Mutating an antibody Fv against YafQ

Our target is YafQ, a bacterial toxin that cleaves mRNA. The site we are looking at spans helices, strands and a loop, where lysines lie among hydrophobic side chains. Every structure and binding effect here is computed, not measured.

The target sequence: MVEKGPRYKILWTSQYKKDVKRAKKRNYDMEELYAVISKLANDAPLEDKYRDHALGGNWSGHRELHIKPDWLLVYRKQDDVLILELVRTGTHSDLFDK

The starting Fv: VH: EVQLVESGGGLVQPGRSLKLSCLASGSTLSSYGNKWIRQAPGKGLEWVASIDSDDDDTYYADTVKGRFTISRDNARNTLYLQMTSLRSEDTALYYCAATLYGDDDILNSFWGPGTVVTVSS VL: EIVLTQSPTTMAASPGEKVTLNCLASSSILGVTWYQQKSGASPKLWIYGTSNLASGVPNRFSGSGSGTSYSLAISSMEAEDVATYYCLHSEFDEYSTFGAGTKLELK

In silico complex, binder last:
Amino acid sequence: MVEKGPRYKILWTSQYKKDVKRAKKRNYDMEELYAVISKLANDAPLEDKYRDHALGGNWSGHRELHIKPDWLLVYRKQDDVLILELVRTGTHSDLFDK
Amino acid sequence: EVQLVESGGGLVQPGRSLKLSCLASGSTLSSYGNKWIRQAPGKGLEWVASIDSDDDDTYYADTVKGRFTISRDNARNTLYLQMTSLRSEDTALYYCAATLYGDDDILNSFWGPGTVVTVSS
Amino acid sequence: EIVLTQSPTTMAASPGEKVTLNCLASSSILGVTWYQQKSGASPKLWIYGTSNLASGVPNRFSGSGSGTSYSLAISSMEAEDVATYYCLHSEFDEYSTFGAGTKLELK
């Protein structure tokens, strides 16, 4: 049996915290968000449905996955210091408009 | 390092009101998440209310929602709990806590010694 | 709403025994915090972020878990470890929930 516990220390931005409050007000299923964060923090394989991929441009160094088709998680994973930083979550419009 | 001292507890009849205070020294309360937590005699810890450190939104346990109001006076460095429509079930030792949330979940947590509230006919 | 169920309610251990206290969440969470409370005292932060020992906590303590299942372990029981231990889950500095506690006694 392998030891349980996250391999990565989880950090978040102030904007991520505000995004989570918005998701709760929209009655999103927060268990789905926590499940994928737990997989990321434990370096577990991600299912193909998440369509995890790197971002470019102003978001270079960040990754994005889809909890739902229009529910995104933007994050950074720093393997050298074992940090998972949660940057944004929400709809494409929430994250990328304006 | 933060020191917290609660006050304002006492014996009150059901249906009455009471306002608890929590005076902080050594650091500014607004730099922390602030909470009230209570413990009934011989029972476990129960979270009562919180003020969010980022936007000052307030949150309440279902058992007190609509009856209790958490607030903070930054000029006096004091956290408050206004309690109304008190019930015998509200009898407890009430703790004030200041919690530092940072890059980690909870980095540090400071608690006062508590103030006793007794709601009895 | 997340409910934390701690087990056992009470446990007794002899000096030197390994102790494991459990905290079960009603649905997946990212981690728990543990508090130690000695009789007549305010609770003390003991373990944060599931597995990180707070300042001054002896290395015989450890925390682990993920998903719905979390634990606090003592590799070798000592008399000073007699206390009630609470697990806590918080959503940032918003909603919080405590388990009912496990009272650890010396046999």
């Amino acid at each position: 049996m392998v030891e349980k516990g996250p391999r990565y220390k989880i950090l978040w931005t102030s904007q991520y915290k505000k995004d989570v409050k918005r998701a709760k007000k929209r009655n999103y299923d927060m268990e789905e968000l926590y499940a994928v964060i737990s997989k990321l923090a434990n370096d577990a394989p991600l299912e193909d449905k998440y369509r995890d991929h790197a971002l470019g441009g102003n978001w270079s160094g960040h990754r994005e996955l889809h909890i739902k088709p229009d529910w995104l998680l933007v994050y950074r994973k720093q393997d050298d210091v074992l940090i998972l930083e949660l940057v944004r979550t929400g709809t494409h419009s929430d994250l990328f408009d304006k | 390092e933060v020191q917290l001292v609660e006050s304002g507890g006492g014996l009150v009849q059901p249906g009455r009101s009471l306002k608890l205070s929590c005076l902080a020294s050594g650091s500014t309360l607004s730099s922390y998440g602030n909470k009230w937590i209570r413990q009934a005699p011989g029972k476990g810890l129960e979270w009562v209310a919180s003020i969010d450190s980022d936007d000052d939104d307030t949150y309440y346990a279902d058992t007190v929602k609509g009856r209790f109001t958490i607030s903070r006076d930054n000029a006096r460095n004091t956290l408050y709990l206004q309690m109304t429509s008190l019930r015998s079930e509200d009898t407890a030792l009430y703790y004030c806590a200041a919690t530092l949330y940072g890059d980690d979940d909870i980095l540090n947590s400071f608690w006062g010694p508590g103030t006793v509230v007794t709601v009895s006919s | 709403e997340i409910v934390l169920t701690q087990s056992p309610t009470t446990m007794a251990a002899s000096p030197g025994e390994k102790v494991t206290l459990n905290c079960l969440a009603s649905s997946s969470i990212l981690g728990v915090t543990w508090y130690q409370q000695k009789s007549g005292a305010s609770p003390k932060l003991w373990i944060y972020g599931t597995s990180n020992l707070a300042s001054g906590v002896p290395n015989r303590f450890s925390g682990s878990g993920s998903g719905t299942s979390y634990s606090l372990a003592i590799s070798s029981m000592e008399a000073e470890d007699v206390a009630t231990y609470y697990c806590l889950h918080s959503e940032f500095d918003e909603y919080s929930t405590f388990g009912a506690g496990t009272k650890l006694e010396l046999k």

Numbering runs sequentially along each chain, not by an antibody scheme. Binder residues are marked VH or VL; unmarked residues belong to YafQ.

Step 1. We begin with VH D55N in CDR-H2, where the aspartate forms a salt bridge with Lys21. With this mutation, the binder is predicted to hold the target about as firmly. The asparagine makes no lasting contact, but VL Glu94 gains a bridge to Lys17, which may compensate. The start remains the running best.

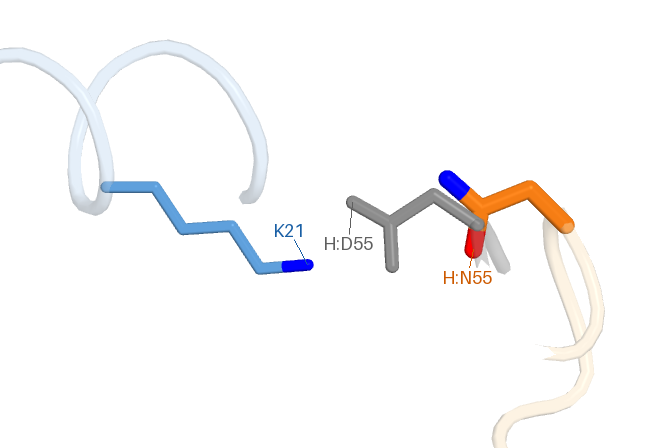
VH D55N beside Lys21, with the old side chain gray, the new one orange and target residues blue. The close-ups each come from a single predicted structure, whose polar contacts are dashed; a bond that most other predictions lack is treated as absent in the text.

Step 2. Next come VH D55K/D103R and VL F92W. VH Asp55 pairs with Lys21, VH Asp103 in CDR-H3 rests on Leu11, and VL Phe92 in CDR-L3 nestles among Trp12, Tyr16, Lys17 and Val20. Provided these mutations are present, the hold is expected to loosen greatly. No reliable complex emerges. Added positive charge near lysines is a suspect, though we cannot separate the mutations.

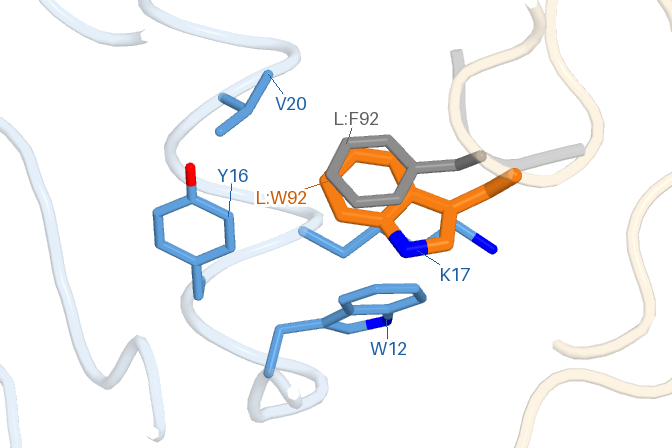
VL F92W with Trp12, Tyr16, Lys17 and Val20.

Step 3. VL E94K reverses a CDR-L3 charge that bridges to Lys21 and Lys24. Should it be made, recognition is predicted to deteriorate. The binder's placement becomes uncertain, plausibly because the new lysine repels the glutamate's former partners.

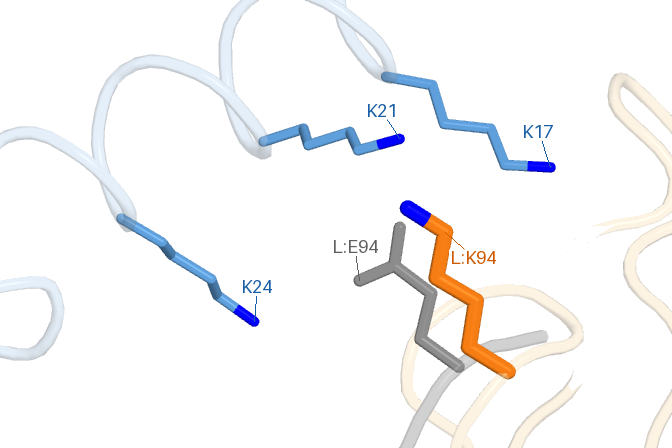
VL E94K with Lys17, Lys21 and Lys24.

Step 4. Consider VH D54Y with VL E91F/S96P. VH Asp54 pairs with Lys17 and VL Glu91 with Lys24, while VL Ser96 has no stable contact. Relative to the running best, predicted affinity is sharply lowered. There is no trustworthy structure to inspect; lost charge pairs or a proline reshaping CDR-L3 could be responsible.

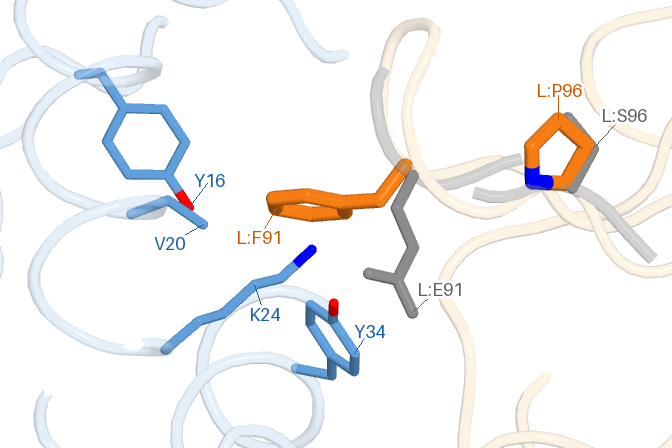
VL E91F/S96P with Tyr16, Val20, Lys24 and Tyr34.

Step 5. VH D105L replaces a CDR-H3 aspartate that only grazes Trp12. With leucine, the modelled binder holds the target about as firmly. The new side chain finds no steady partner, so its hydrophobic surface apparently goes unused. We stay with the start.

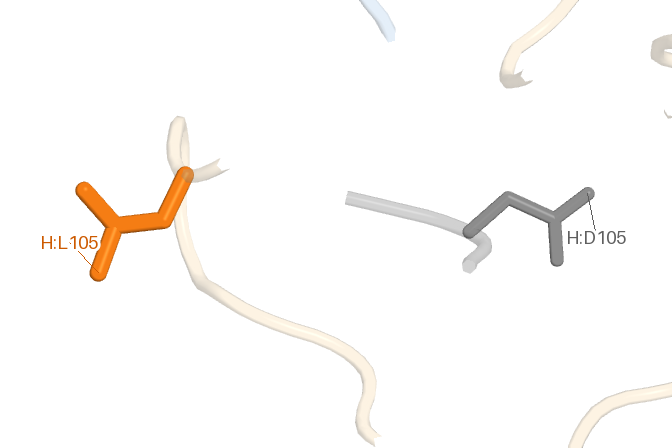
VH D105L, with the old binder laid onto the new pose.

Step 6. VH D52L removes a CDR-H2 acid that bridges to Lys17 and Lys21. Provided leucine is present, the grip is expected to stay much the same. Leucine merely brushes Lys17, and VH Asp54 and VH Asp55 lose their bridges too, while VL Glu94 picks up Lys17. The acids seem able to cover for one another. We keep the aspartate.

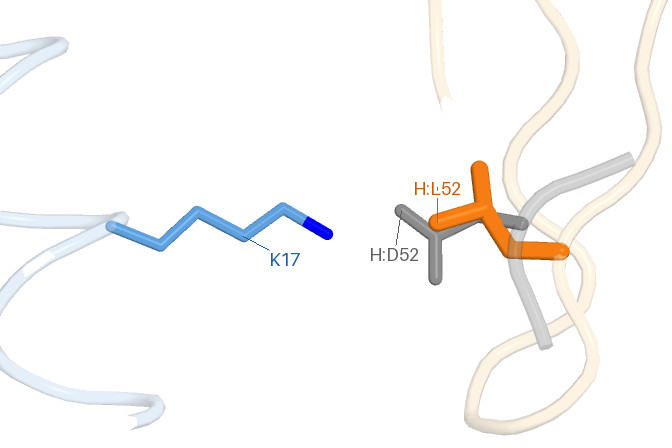
VH D52L near Lys17, with the old binder laid onto the new pose.

Step 7. Now take VH D54Y/D103W with VL F92E, altering the bridge to Lys17, the contact with Leu11 and the ring beside Trp12 and Val20. Should these be made, computed recognition deteriorates severely. No dependable binding arrangement is found. A carboxylate in a largely hydrophobic patch is probably costly, but the new aromatics may contribute.

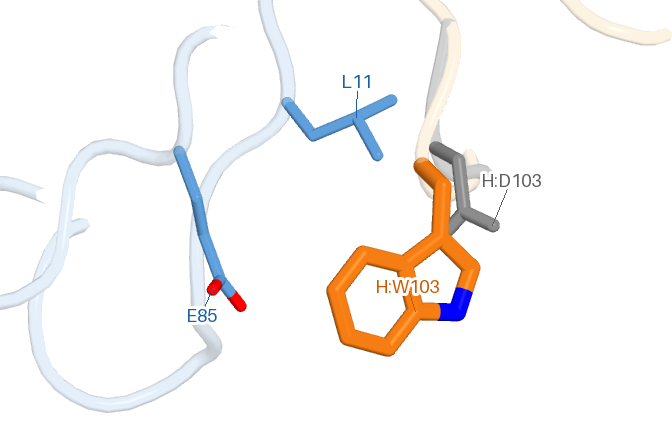
VH D103W with Leu11 and Glu85.

Step 8. Consider VH D52K, again at the aspartate paired with Lys17 and Lys21. Relative to the running best, predicted affinity is lowered, and the complex cannot be modelled with confidence. Since leucine is tolerated here, the likely problem is the added positive charge more than the missing acid.

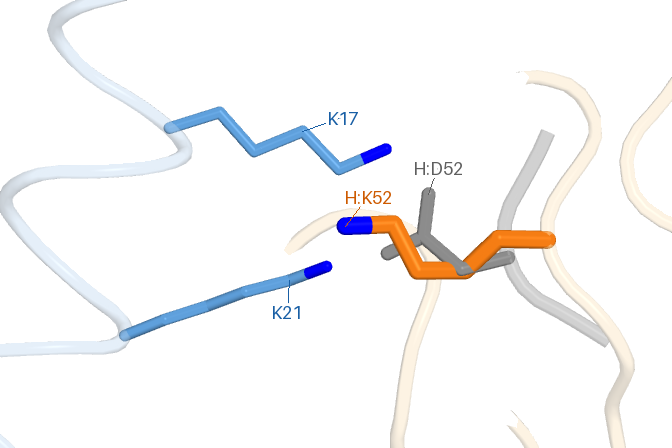
VH D52K with Lys17 and Lys21, the variant laid onto the earlier design's pose.

Step 9. VH Y59F takes the hydroxyl off a CDR-H2 tyrosine that lightly touches Lys21. With phenylalanine, the binder is predicted to hold on about as firmly. The ring has no persistent contact, suggesting the hydroxyl adds little in this pose. The start is still our running best.

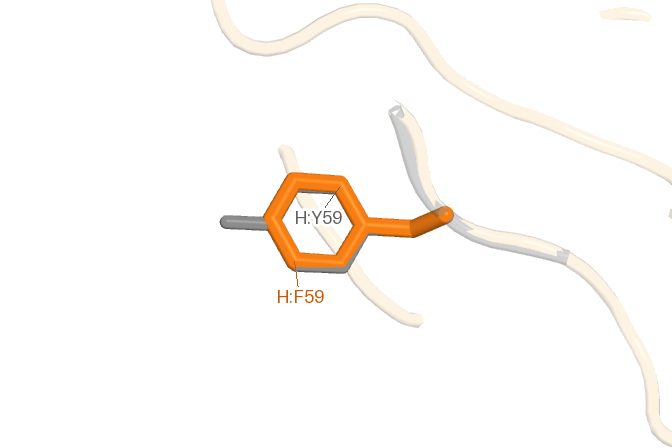
VH Y59F, with the old binder laid onto the new pose.

Step 10. VH L100R changes a CDR-H3 leucine with no stable target contact. Provided arginine is present, the hold is expected to tighten. Arginine has no steady partner either, but the pose shifts: VH Tyr101 and VH Asp105 settle on Leu11, and the latter makes a backbone hydrogen bond to Lys9. CDR-L1 gives up contacts with Glu31 and Ser38. The benefit looks indirect, and this becomes the running best.

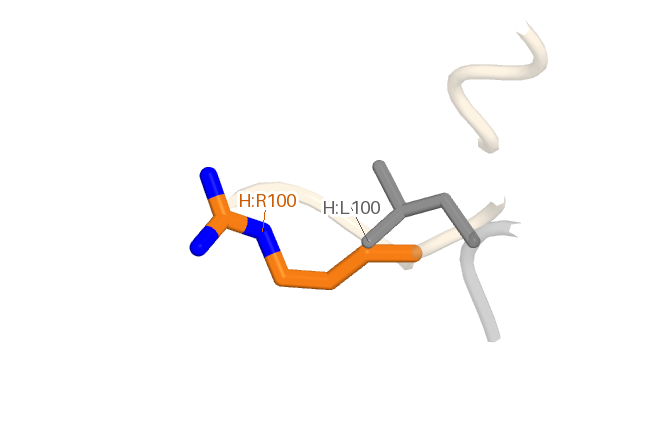
A close-up of VH L100R.

Step 11. VL F92I swaps the ring lying against Trp12, Tyr16, Lys17 and Val20 for a smaller, branched side chain. Should it be made, recognition is predicted to deteriorate. Isoleucine reaches the same residues, and nearby acids even gain bridges, so contacts alone do not explain the loss. Perhaps the flat ring fills the space better.

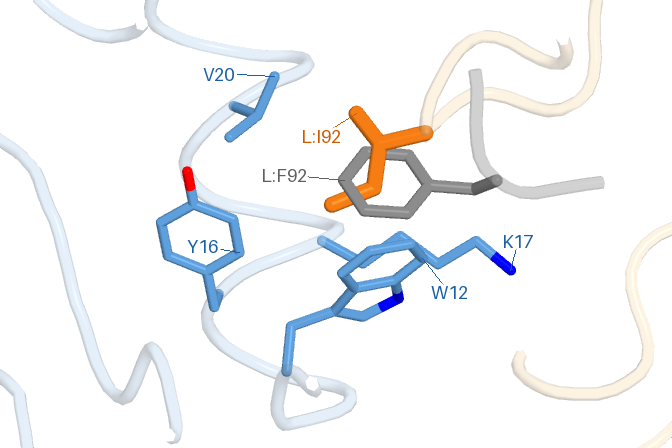
VL F92I with Trp12, Tyr16, Lys17 and Val20.

Step 12. Consider VL N52K, at a CDR-L2 asparagine just within reach of Lys9. Relative to the running best, computed affinity is lowered. The new lysine sits close to Lys9, and repulsion is the likely cause. VH Asp105 trades its backbone hydrogen bond to Lys9 for a salt bridge, VH Tyr101 leaves Leu11, and VH Tyr59 loses a hydrogen bond to Lys21.

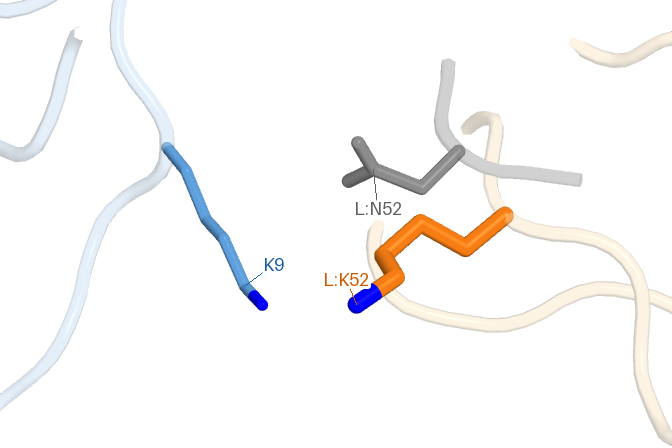
VL N52K beside Lys9.

Step 13. VH D105G strips the side chain from the residue now resting on Leu11 and making a backbone hydrogen bond to Lys9. With glycine, the binder is predicted to hold the target far more firmly. Glycine only skims Lys9, Leu11 and Ile83, but VH Tyr101 now packs against Trp12, and VL Tyr48 against Lys9. Leucine here makes little difference, albeit in the starting design, so small size or flexibility probably matters more than losing the charge. We carry glycine forward.

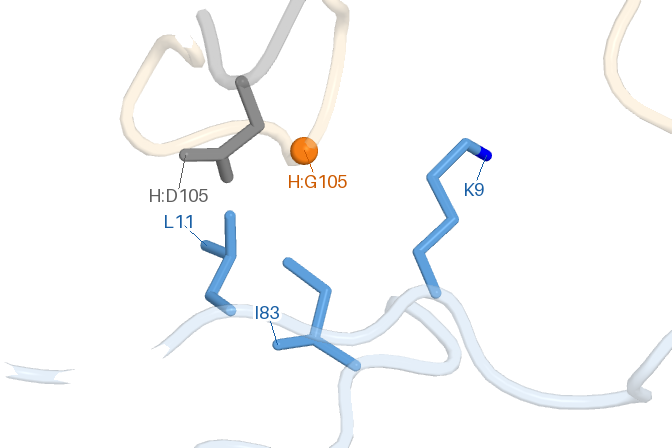
VH D105G with Lys9, Leu11 and Ile83.

Step 14. VL Y48H/S51N/E94A alters a framework tyrosine lying against Lys9, a CDR-L2 serine grazing Gly5 and Pro6, and the glutamate bridging to Lys21. Provided all are present, the hold is expected to tighten. VL Asn51 meets Gly5 and hydrogen-bonds to the Pro6 backbone, the histidine and alanine make no lasting contact, and VH Ile106 comes against Lys9. The new contacts may outweigh those lost, though no single mutation can take the credit. All three join the running best.

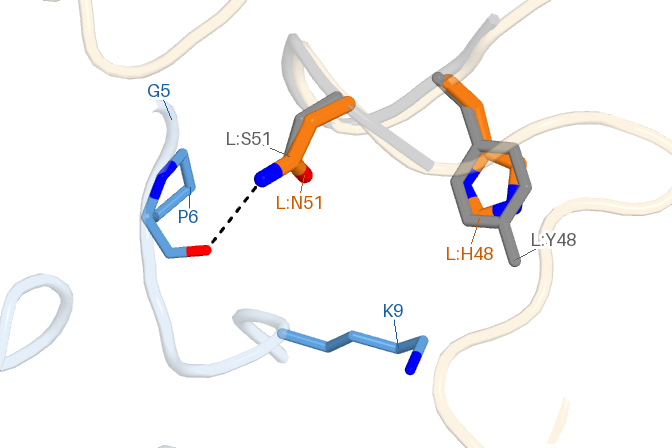
VL Y48H/S51N with Gly5, Pro6 and Lys9.

Step 15. Now take VH G102L with VL L30E/F92P. VH Gly102 brushes Leu11, VL Leu30 in CDR-L1 lies on Tyr34 and Ile37, and VL Phe92 occupies its usual patch. Should these be made, predicted recognition deteriorates steeply. Proline keeps only Trp12, glutamate lies against Ile10, Ile37 and Ser38, and the new leucine scarcely reaches Leu11. VH Asp55 switches from Lys21 to Lys18. Lost hydrophobic packing is a plausible cause, though we cannot apportion it.

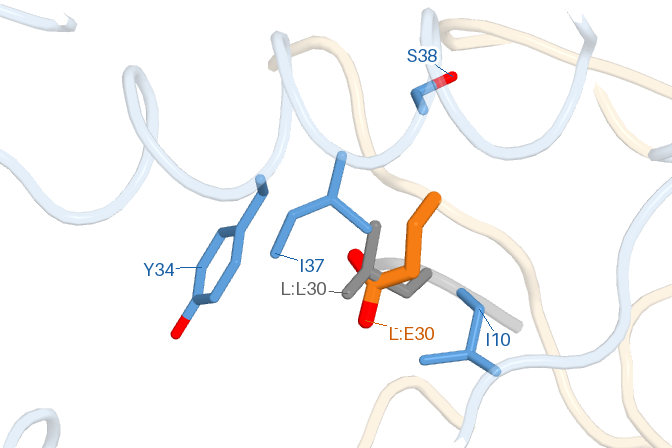
VL L30E with Ile10, Tyr34, Ile37 and Ser38.

The overall best is therefore the design from step 14, carrying VH L100R/D105G and VL Y48H/S51N/E94A. It is predicted to bind far better than the start, with a confidently modelled interface.

Its sequence: VH: EVQLVESGGGLVQPGRSLKLSCLASGSTLSSYGNKWIRQAPGKGLEWVASIDSDDDDTYYADTVKGRFTISRDNARNTLYLQMTSLRSEDTALYYCAATRYGDDGILNSFWGPGTVVTVSS VL: EIVLTQSPTTMAASPGEKVTLNCLASSSILGVTWYQQKSGASPKLWIHGTNNLASGVPNRFSGSGSGTSYSLAISSMEAEDVATYYCLHSEFDAYSTFGAGTKLELK

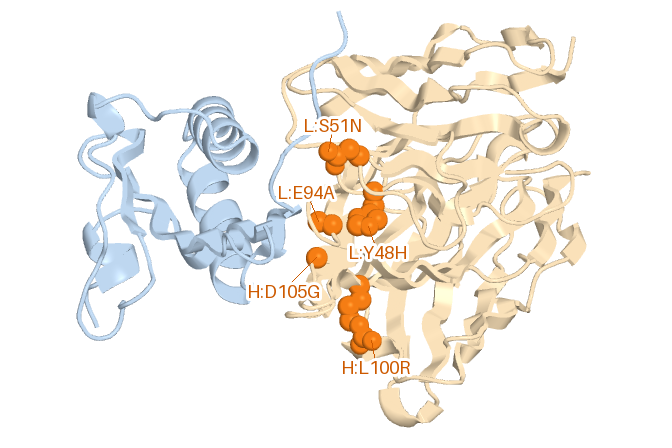
The whole final complex, with YafQ pale blue, the binder pale orange and side chains that differ from the start as orange spheres.

So what does YafQ want from a binder? The predictions favor acids facing its helical lysines: VH Asp52, VH Asp54 and VL Asp93 at Lys17, VH Asp55 and VH Asp57 at Lys21, and VL Glu91 at Lys24. They favor hydrophobic packing alongside, with VL Phe92 among Trp12, Tyr16 and Val20, VH Tyr101 on Leu11 and Trp12, and VL Leu30 on Tyr34 and Ile37. In CDR-H3 they prefer VH Arg100 and VH Gly105, apparently for helping neighbors pack, while neutral polar residues in CDR-L2 suit the stretch from Gly5 to Lys9.

An individual acid can often be spared. What the predictions disfavor is lysine facing the target's lysines, as at VH 52, VL 52 and VL 94, and giving up the phenylalanine at VL 92.